# Worked mutants of an antibody Fv against a phage tail assembly protein

Target, a phage tail assembly protein from an unclassified Amycolatopsis: MAAVAEHPVLRTEYPFALPRGYVDEQGKLHRDGLLRLATAKDELVAQAEPLVRQNPAYLSVYLIMQTVTRLGALPGVDRFVVEHLFASDLAFLQDLYRRVNQQGHTEAEVACPECGHQFLVDVAGAAPS

Starting binder, heavy chain (H:) then light chain (L:): VH: QVQLLESGAELARPGASVKLSCKASGYTFTRSDMQWVRQRPGQGLEWIGAIDPESGDTRYSQKFKGKATLTADTSSSTASMQLSSLASEDSAVYYCARVPHFKMYWGQGTSVTVSS VL: DIQMTQSPSSLSASLGGKVTITCKANQDIFNKLAWYQHKPGKGPRLLIYYASRLESGISSRFSGSGSGRDYSFSISNLEPEDAATYYCLQLQLLSATFGGGTKLEIK

The predicted pose of the binder on its target:
């Protein structure tokens, strides 16, 4: 018998692949990562930052810094890394953060423009292997 | 080659102030925060605070608020810490350290001796 | 504020043996924890970062493990040069917190 599933298992980390990736000082590309669920404490701590109060755009920078638990082989994802992502990668992570923390999954329903058939697409970009 | 060169040893009287400096080379100074740590004789390491050299934003351990003041000068790639109202308990080795990607790299330390 | 409780505060061990040191955080720090060796007259040396990753040039006799709030550091096949004080350090938020340190003596 497969493991007894009394309740749906809450997923707390979500794999992703950045559209472009972060290039480190050695020229190595880092694209694959993990994003964890945010806690209320993450939101409170980030909202209390003086820079966030001056510039609300920094809220997502701090939240991403706190919740991205892996990006490639980087030792860690600090504020410098997040600030120096390509704009499309930052936008990708902002969208992923919102989807994961609001919906608990990374799937979007789409329709075939020719026939109207509906199917699911995983927008996180992570390879299943 | 990345280096953090700290200023020389200090002797001070109780109640005086000292200013310690940490000159960075071999990397872009604004790339990472500069941290300050002390070790009193026979004691463990204590975090004092940090400064973001790009924005000037600072954080202090509660114990060191009002004792330490951190600054950074990007034109000279130098971080500084002023210690005020020195007491004998402030005699210690003081380190600066940079923390790129959560890996801390240390200066050689500056000895501060406070004696009457 | 994040607090780190490091245990034990001191220990003695024999050459060729193995020791384990622990750090416990008062909240989840998501593997943002490092282990440092500190010898008198020198700056601390990084051994392990991100809880379990070995720093370049450091012997594989050193290892780290753990997650959440509970982290461990081990030294196997102890050598005389391992006599030092060892610290855990976390950088989870925009601040740093050291454990209290563990003085290792080789007898």

Nothing here was measured in a binding experiment; the structures and the effects alike are the output of a structure prediction model.

## 1. H:Arg31, L:Phe30 and L:Lys32

Take the starting design as the template. Does the mutant with aspartate in place of H:Arg31, tyrosine in place of L:Phe30 and arginine in place of L:Lys32 lose or gain affinity?

It is predicted to lose affinity, by a large margin, and the template stays. In the template, H:Arg31 (CDR-H1) forms a salt bridge with target Glu25 and packs on target Phe80. In CDR-L1, L:Phe30 lies against target Arg36 and L:Lys32 hydrogen-bonds to the backbone of target Met65. The mutant has no reliable modelled pose. Aspartate would put a negative charge where Glu25 favours a positive one, a likely contributor, though the three changes are not separated.

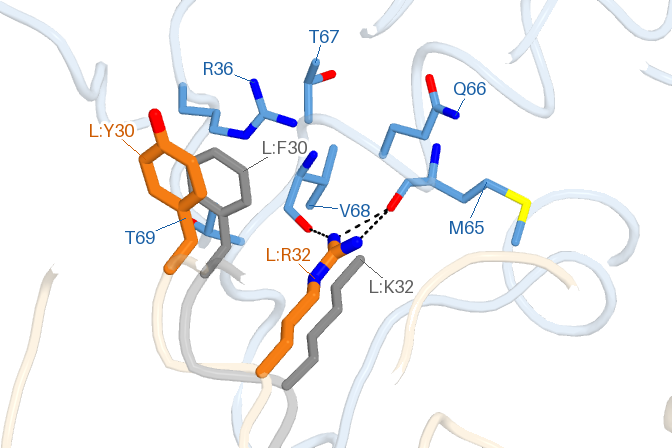
Arginine in place of L:Lys32 and tyrosine in place of L:Phe30, near target Arg36 and Met65 (old side chains gray, new orange, target blue). Dashes in these pictures mark polar contacts in a single prediction; only those that persist from model to model count as bonds in the text.

## 2. L:Phe30

In the computational model, does leucine in place of L:Phe30 tighten or loosen the complex?

Neither, as modelled: the two rank about the same, and the template stays. Leucine gives up the packing on target Arg36 and only grazes target Lys41, Asp42 and Gln66. Elsewhere, L:Asp28 gains a salt bridge with Lys41, and L:Leu93 packs on target Leu51 and Arg79. These gains may offset the lost aromatic contact.

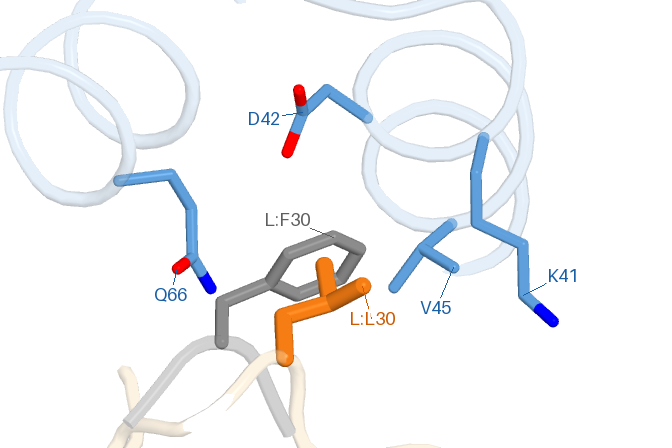
Leucine in place of L:Phe30, with the old binder laid onto the new pose, near target Lys41, Asp42, Val45 and Gln66.

## 3. L:Gln27

Does aspartate in place of L:Gln27 favour or disfavour binding?

It is predicted to favour binding, plainly, and the change joins the template. This CDR-L1 glutamine hydrogen-bonds to target Lys41; aspartate makes a salt bridge with the same lysine. Opposite charges probably suit this spot better than a neutral polar pairing.

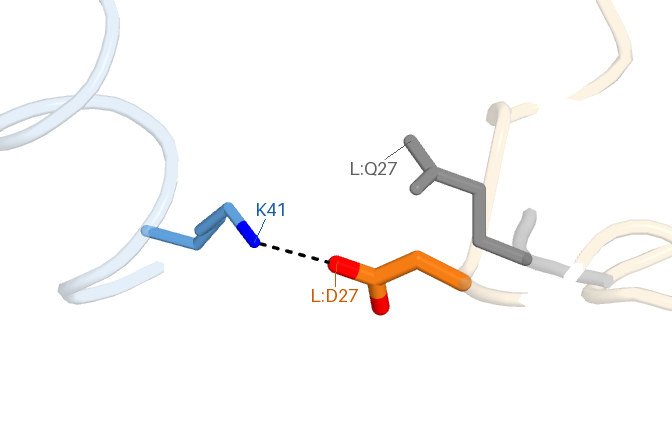
Aspartate in place of L:Gln27, near target Lys41.

## 4. H:Thr28, H:Arg31 and H:Phe102

Does binding get worse or better with leucine in place of H:Thr28, lysine in place of H:Arg31 and tyrosine in place of H:Phe102?

Much worse, the model predicts, so the template stays. H:Thr28 only brushes target Glu25, but H:Arg31 bridges to Glu25 and also hydrogen-bonds to target Tyr22. H:Phe102, in CDR-H3, packs on target Met65, Val77 and Asp78. No dependable pose emerges for the mutant, so the contacts cannot say which change does the harm, even though lysine keeps the charge and tyrosine the ring.

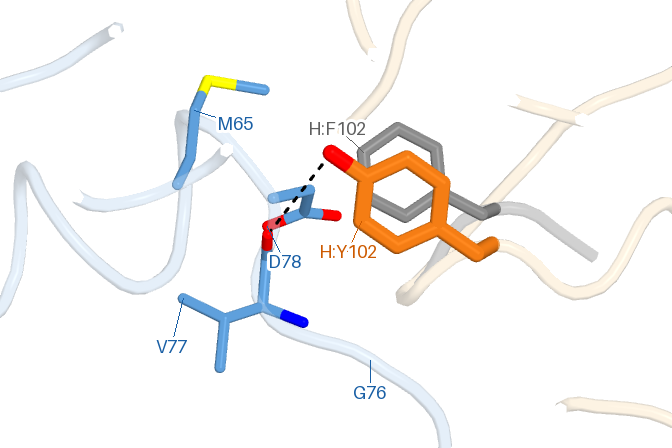
Tyrosine in place of H:Phe102, near target Met65, Gly76, Val77 and Asp78.

## 5. L:Tyr49

Does phenylalanine in place of L:Tyr49 lose or gain affinity relative to the template?

It is predicted to lose affinity, and the template stays. This framework residue packs on target Pro75 before and after; only its hydroxyl is gone. Around it, H:His101 loses a hydrogen bond to the backbone of target Gly76 and H:Phe102 leaves Met65, while H:Arg98 gains a salt bridge with Glu25 and H:His101 packs on target Val81. This mixture gives no clear reason for the loss.

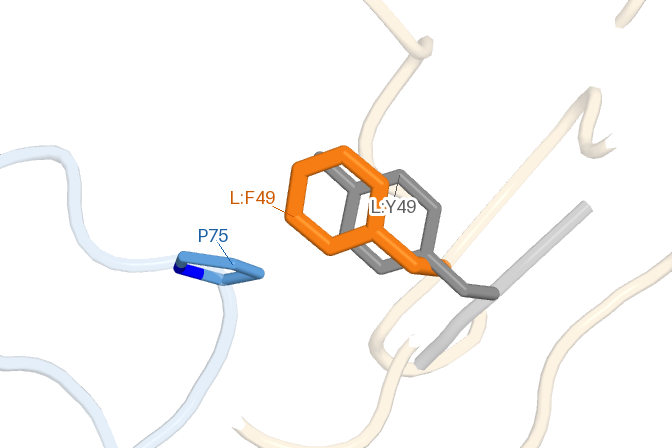
Phenylalanine in place of L:Tyr49, near target Pro75.

## 6. H:Phe102 and L:Phe30

In the model, do leucine in place of H:Phe102 and leucine in place of L:Phe30 together tighten or loosen the complex?

They are predicted to loosen it greatly, and the template stays. The mutant's pose cannot be trusted in detail. Leucine at L:30 was close to neutral alone, so suspicion falls on H:102, where leucine is smaller and lacks the ring that covers Met65, Val77 and Asp78. The pair is not separated here, so this remains an inference.

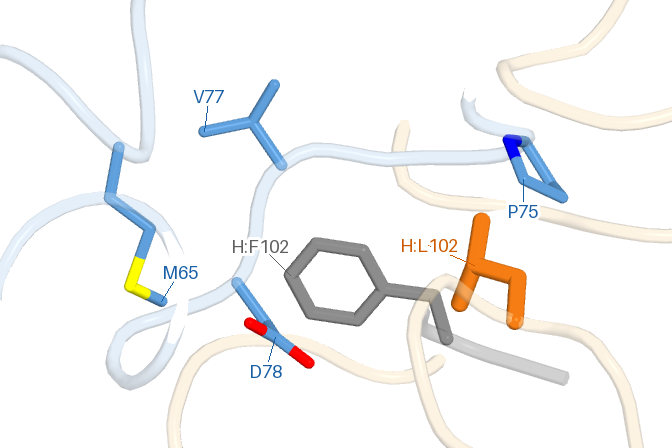
Leucine in place of H:Phe102, near target Met65, Pro75, Val77 and Asp78.

## 7. H:Thr28, H:Glu54 and H:Phe102

Do serine in place of H:Thr28, serine in place of H:Glu54 and valine in place of H:Phe102 favour or disfavour binding?

They are predicted to disfavour it, and the template stays. H:Glu54 (CDR-H2) sits near the like charge of target Glu83; serine removes that clash and hydrogen-bonds to Arg79. Valine, however, reaches only Pro75, the pose shifts, and H:Arg59 loses its salt bridge with target Glu49. The smaller side chain at H:102 may explain part of the loss.

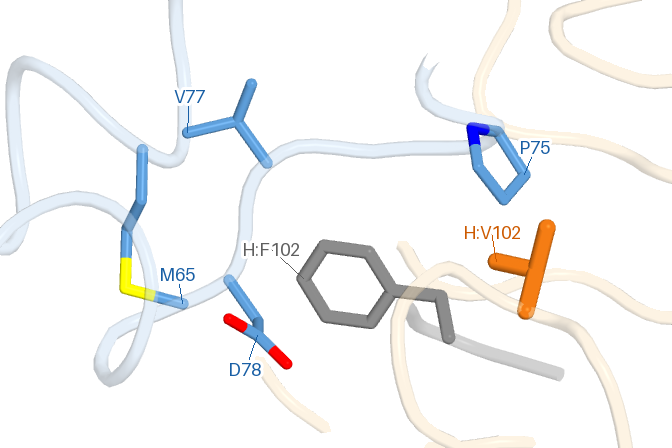
Valine in place of H:Phe102, near target Met65, Pro75, Val77 and Asp78.

## 8. L:Tyr50

Does binding get worse or better with histidine in place of L:Tyr50?

Better, the model predicts, and histidine is carried forward. This CDR-L2 position makes only faint contact with target Thr69, before and after. The contacts do not explain the gain.

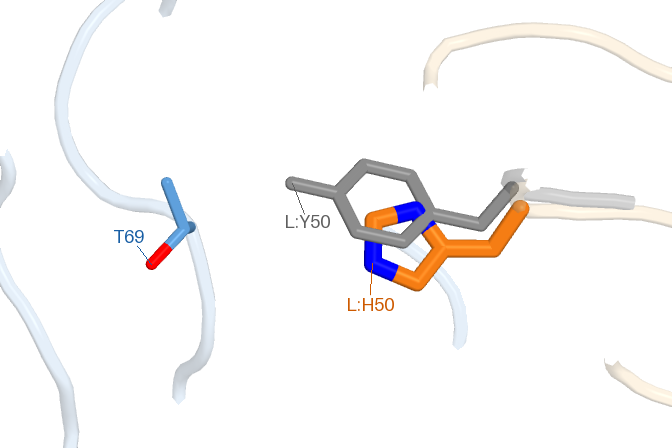
Histidine in place of L:Tyr50, near target Thr69.

## 9. L:Tyr49

The template now carries L:Asp27 and L:His50. Does phenylalanine in place of L:Tyr49 lose or gain affinity against it?

It is again predicted to lose affinity, and the template stays. The packing on Pro75 persists, and L:Arg53 even gains a hydrogen bond to the backbone of target Leu74. The listed contacts leave the loss unexplained.

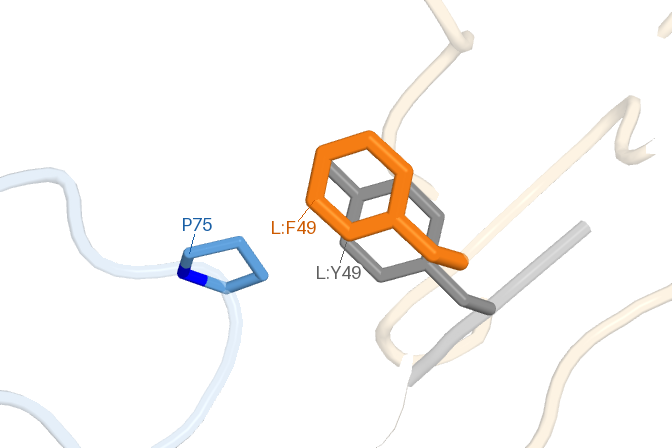
Phenylalanine in place of L:Tyr49, near target Pro75.

## 10. H:His101 and L:Asp27

Do glutamine in place of H:His101 and glutamine in place of L:Asp27 tighten or loosen the modelled complex?

They are predicted to loosen it, and the template stays. Glutamine at H:101 still packs on Pro75 and Gly76 and keeps its backbone hydrogen bond to Asp78, but loses the one to the Gly76 backbone. At L:27 the salt bridge with Lys41 fades to a slight touch. That loss mirrors the gain seen when aspartate arrived, so it probably contributes.

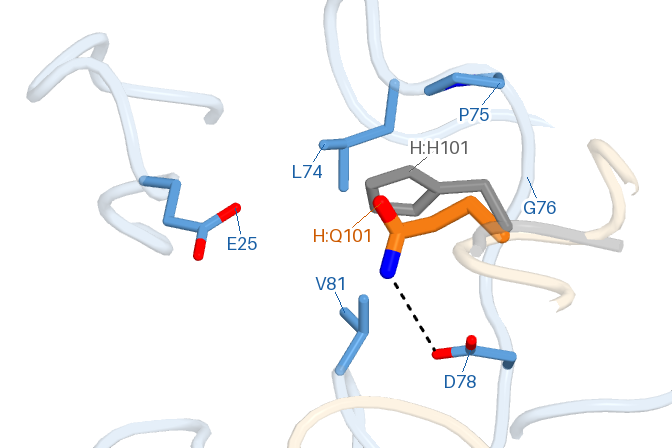
Glutamine in place of H:His101, near target Pro75, Gly76, Asp78 and Val81.

## 11. H:Arg31, H:Arg59 and L:Phe30

Do histidine in place of H:Arg31, glycine in place of H:Arg59 and leucine in place of L:Phe30 favour or disfavour binding?

They are predicted to disfavour it strongly, and the template stays. Histidine packs on Phe80 and target His84 but drops the salt bridge with Glu25. Glycine has no side chain to pair with Glu49, and leucine moves to target Val45 as the pose shifts. Losing two charge pairs at once is a likely reason.

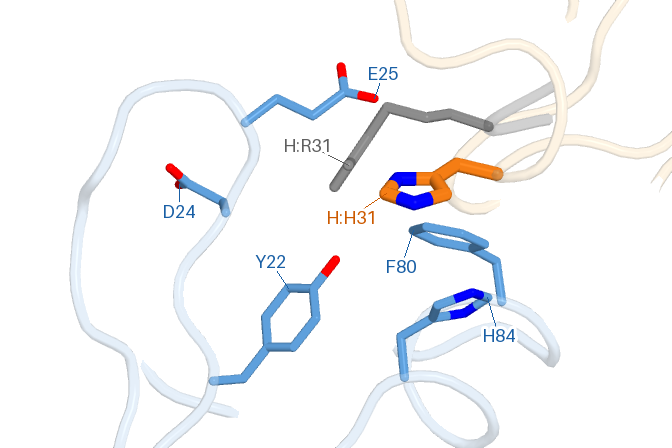
Histidine in place of H:Arg31, near target Tyr22, Glu25, Phe80 and His84.

## 12. H:Ser55 and L:Tyr49

Does binding get worse or better with leucine in place of H:Ser55 and phenylalanine in place of L:Tyr49?

Better, the model predicts, and both changes are carried forward. H:Ser55, in CDR-H2, had no lasting contact; leucine packs on target Leu51 and Tyr58. H:Asp57 also gains a salt bridge with Arg79. Phenylalanine at L:49 lost twice alone, so the new greasy contact is the likelier source of the gain, though leucine was not tried by itself.

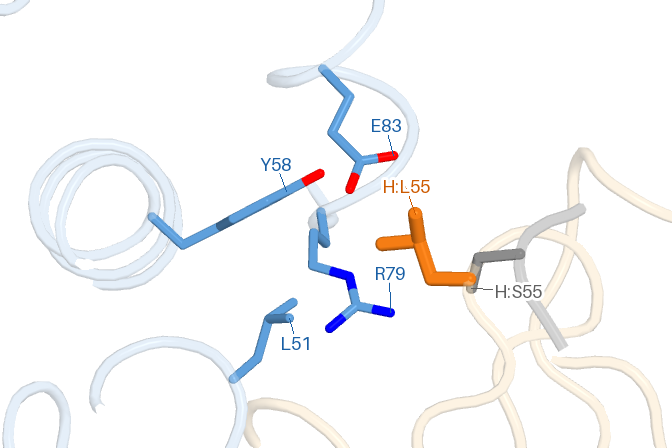
Leucine in place of H:Ser55, near target Leu51, Tyr58, Arg79 and Glu83.

## 13. L:Phe30 and L:Leu94

Does the mutant with tyrosine in place of L:Phe30 and proline in place of L:Leu94 lose or gain affinity?

It is predicted to lose a great deal, and the template stays. Tyrosine keeps the packing on Arg36. Proline, in CDR-L3, moves from a faint touch on Arg79 to packing on Glu49. Across the interface, H:Arg31 loses its salt bridge with Glu25, which may account for much of the damage.

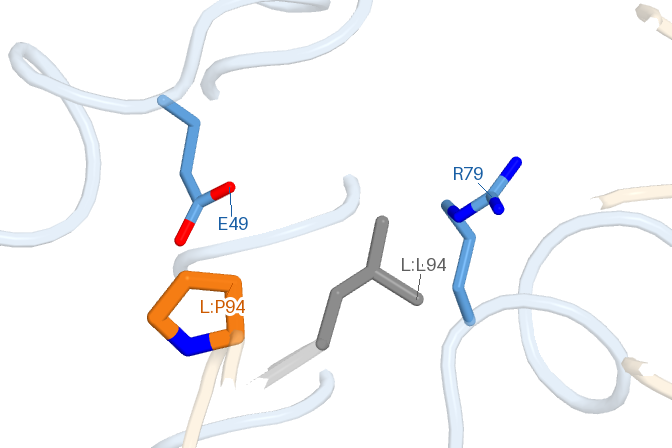
Proline in place of L:Leu94, near target Glu49 and Arg79.

## 14. H:Val99, H:Pro100 and L:Phe30

Do aspartate in place of H:Val99, valine in place of H:Pro100 and tyrosine in place of L:Phe30 tighten or loosen the modelled complex?

They are predicted to tighten it, and all three are carried forward. Tyrosine still packs on Arg36, while the two CDR-H3 changes have no steady contact of their own. Their neighbour H:His101 gains a hydrogen bond to Asp78 and packing on Val81, though H:Phe102 leaves Met65. The gain may come through H:His101, but no single change can be credited.

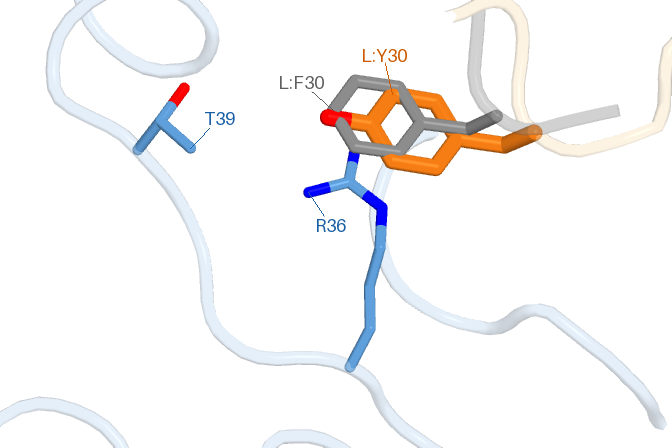
Tyrosine in place of L:Phe30, near target Arg36 and Thr39.

## 15. H:Thr28, L:Arg53 and L:Leu93

Do glutamate in place of H:Thr28, phenylalanine in place of L:Arg53 and isoleucine in place of L:Leu93 favour or disfavour binding?

They are predicted to disfavour it strongly, and the template stays. L:Arg53 (CDR-L2) hydrogen-bonds to the backbones of target Ala73 and Leu74; phenylalanine can only pack on Ala73. Isoleucine shifts from Val45 to Met65, and glutamate finds no steady partner. The lost hydrogen bonds are a plausible cause, not an isolated one.

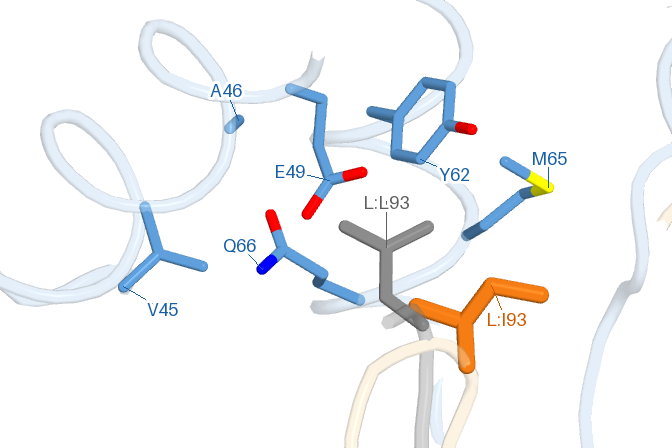
Isoleucine in place of L:Leu93, near target Val45, Glu49 and Met65.

## What this target wants from a binder

The overall best is the template from mutant 14, predicted far better than the start: VH: QVQLLESGAELARPGASVKLSCKASGYTFTRSDMQWVRQRPGQGLEWIGAIDPELGDTRYSQKFKGKATLTADTSSSTASMQLSSLASEDSAVYYCARDVHFKMYWGQGTSVTVSS VL: DIQMTQSPSSLSASLGGKVTITCKANDDIYNKLAWYQHKPGKGPRLLIFHASRLESGISSRFSGSGSGRDYSFSISNLEPEDAATYYCLQLQLLSATFGGGTKLEIK

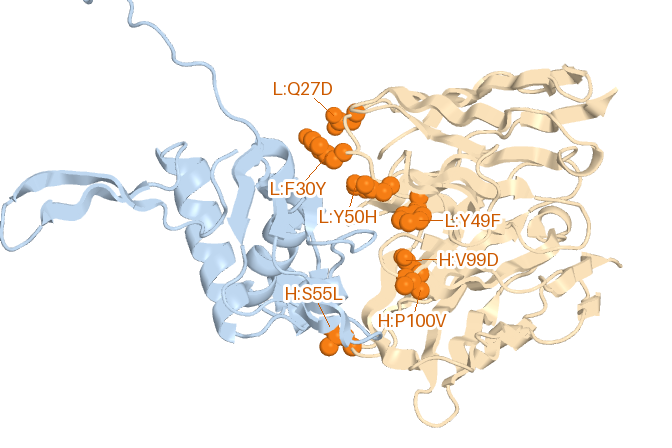
The whole final complex, target pale blue and binder pale orange, with the side chains that differ from the start as orange spheres.

The predictions favour matching charges first. An acid at L:27 facing Lys41 is the clearest case: it gains alone, and the mutant that removes it loses. Arginine at H:31 suits Glu25 and Phe80; aspartate, lysine and histidine there all appear in badly losing mutants, though never alone. H:Asp52 and H:Asp57 pair with Arg79.

Around target Pro75 to Asp78, keep phenylalanine at H:102, since tyrosine, leucine and valine all came with losses, again in company. Keep H:His101 beside it and, more tentatively, L:Arg53 for its hydrogen bonds to the loop backbone. A greasy side chain at H:55 appears to suit Leu51 and Tyr58.

L:30 is forgiving: leucine alone is neutral, and tyrosine appears in both winning and losing mutants. Histidine at L:50 helps for reasons the contacts do not show. Phenylalanine at L:49 is safe only in doubt, losing alone yet present in the best design. Avoid an acid at H:31, and be wary of proline at L:94.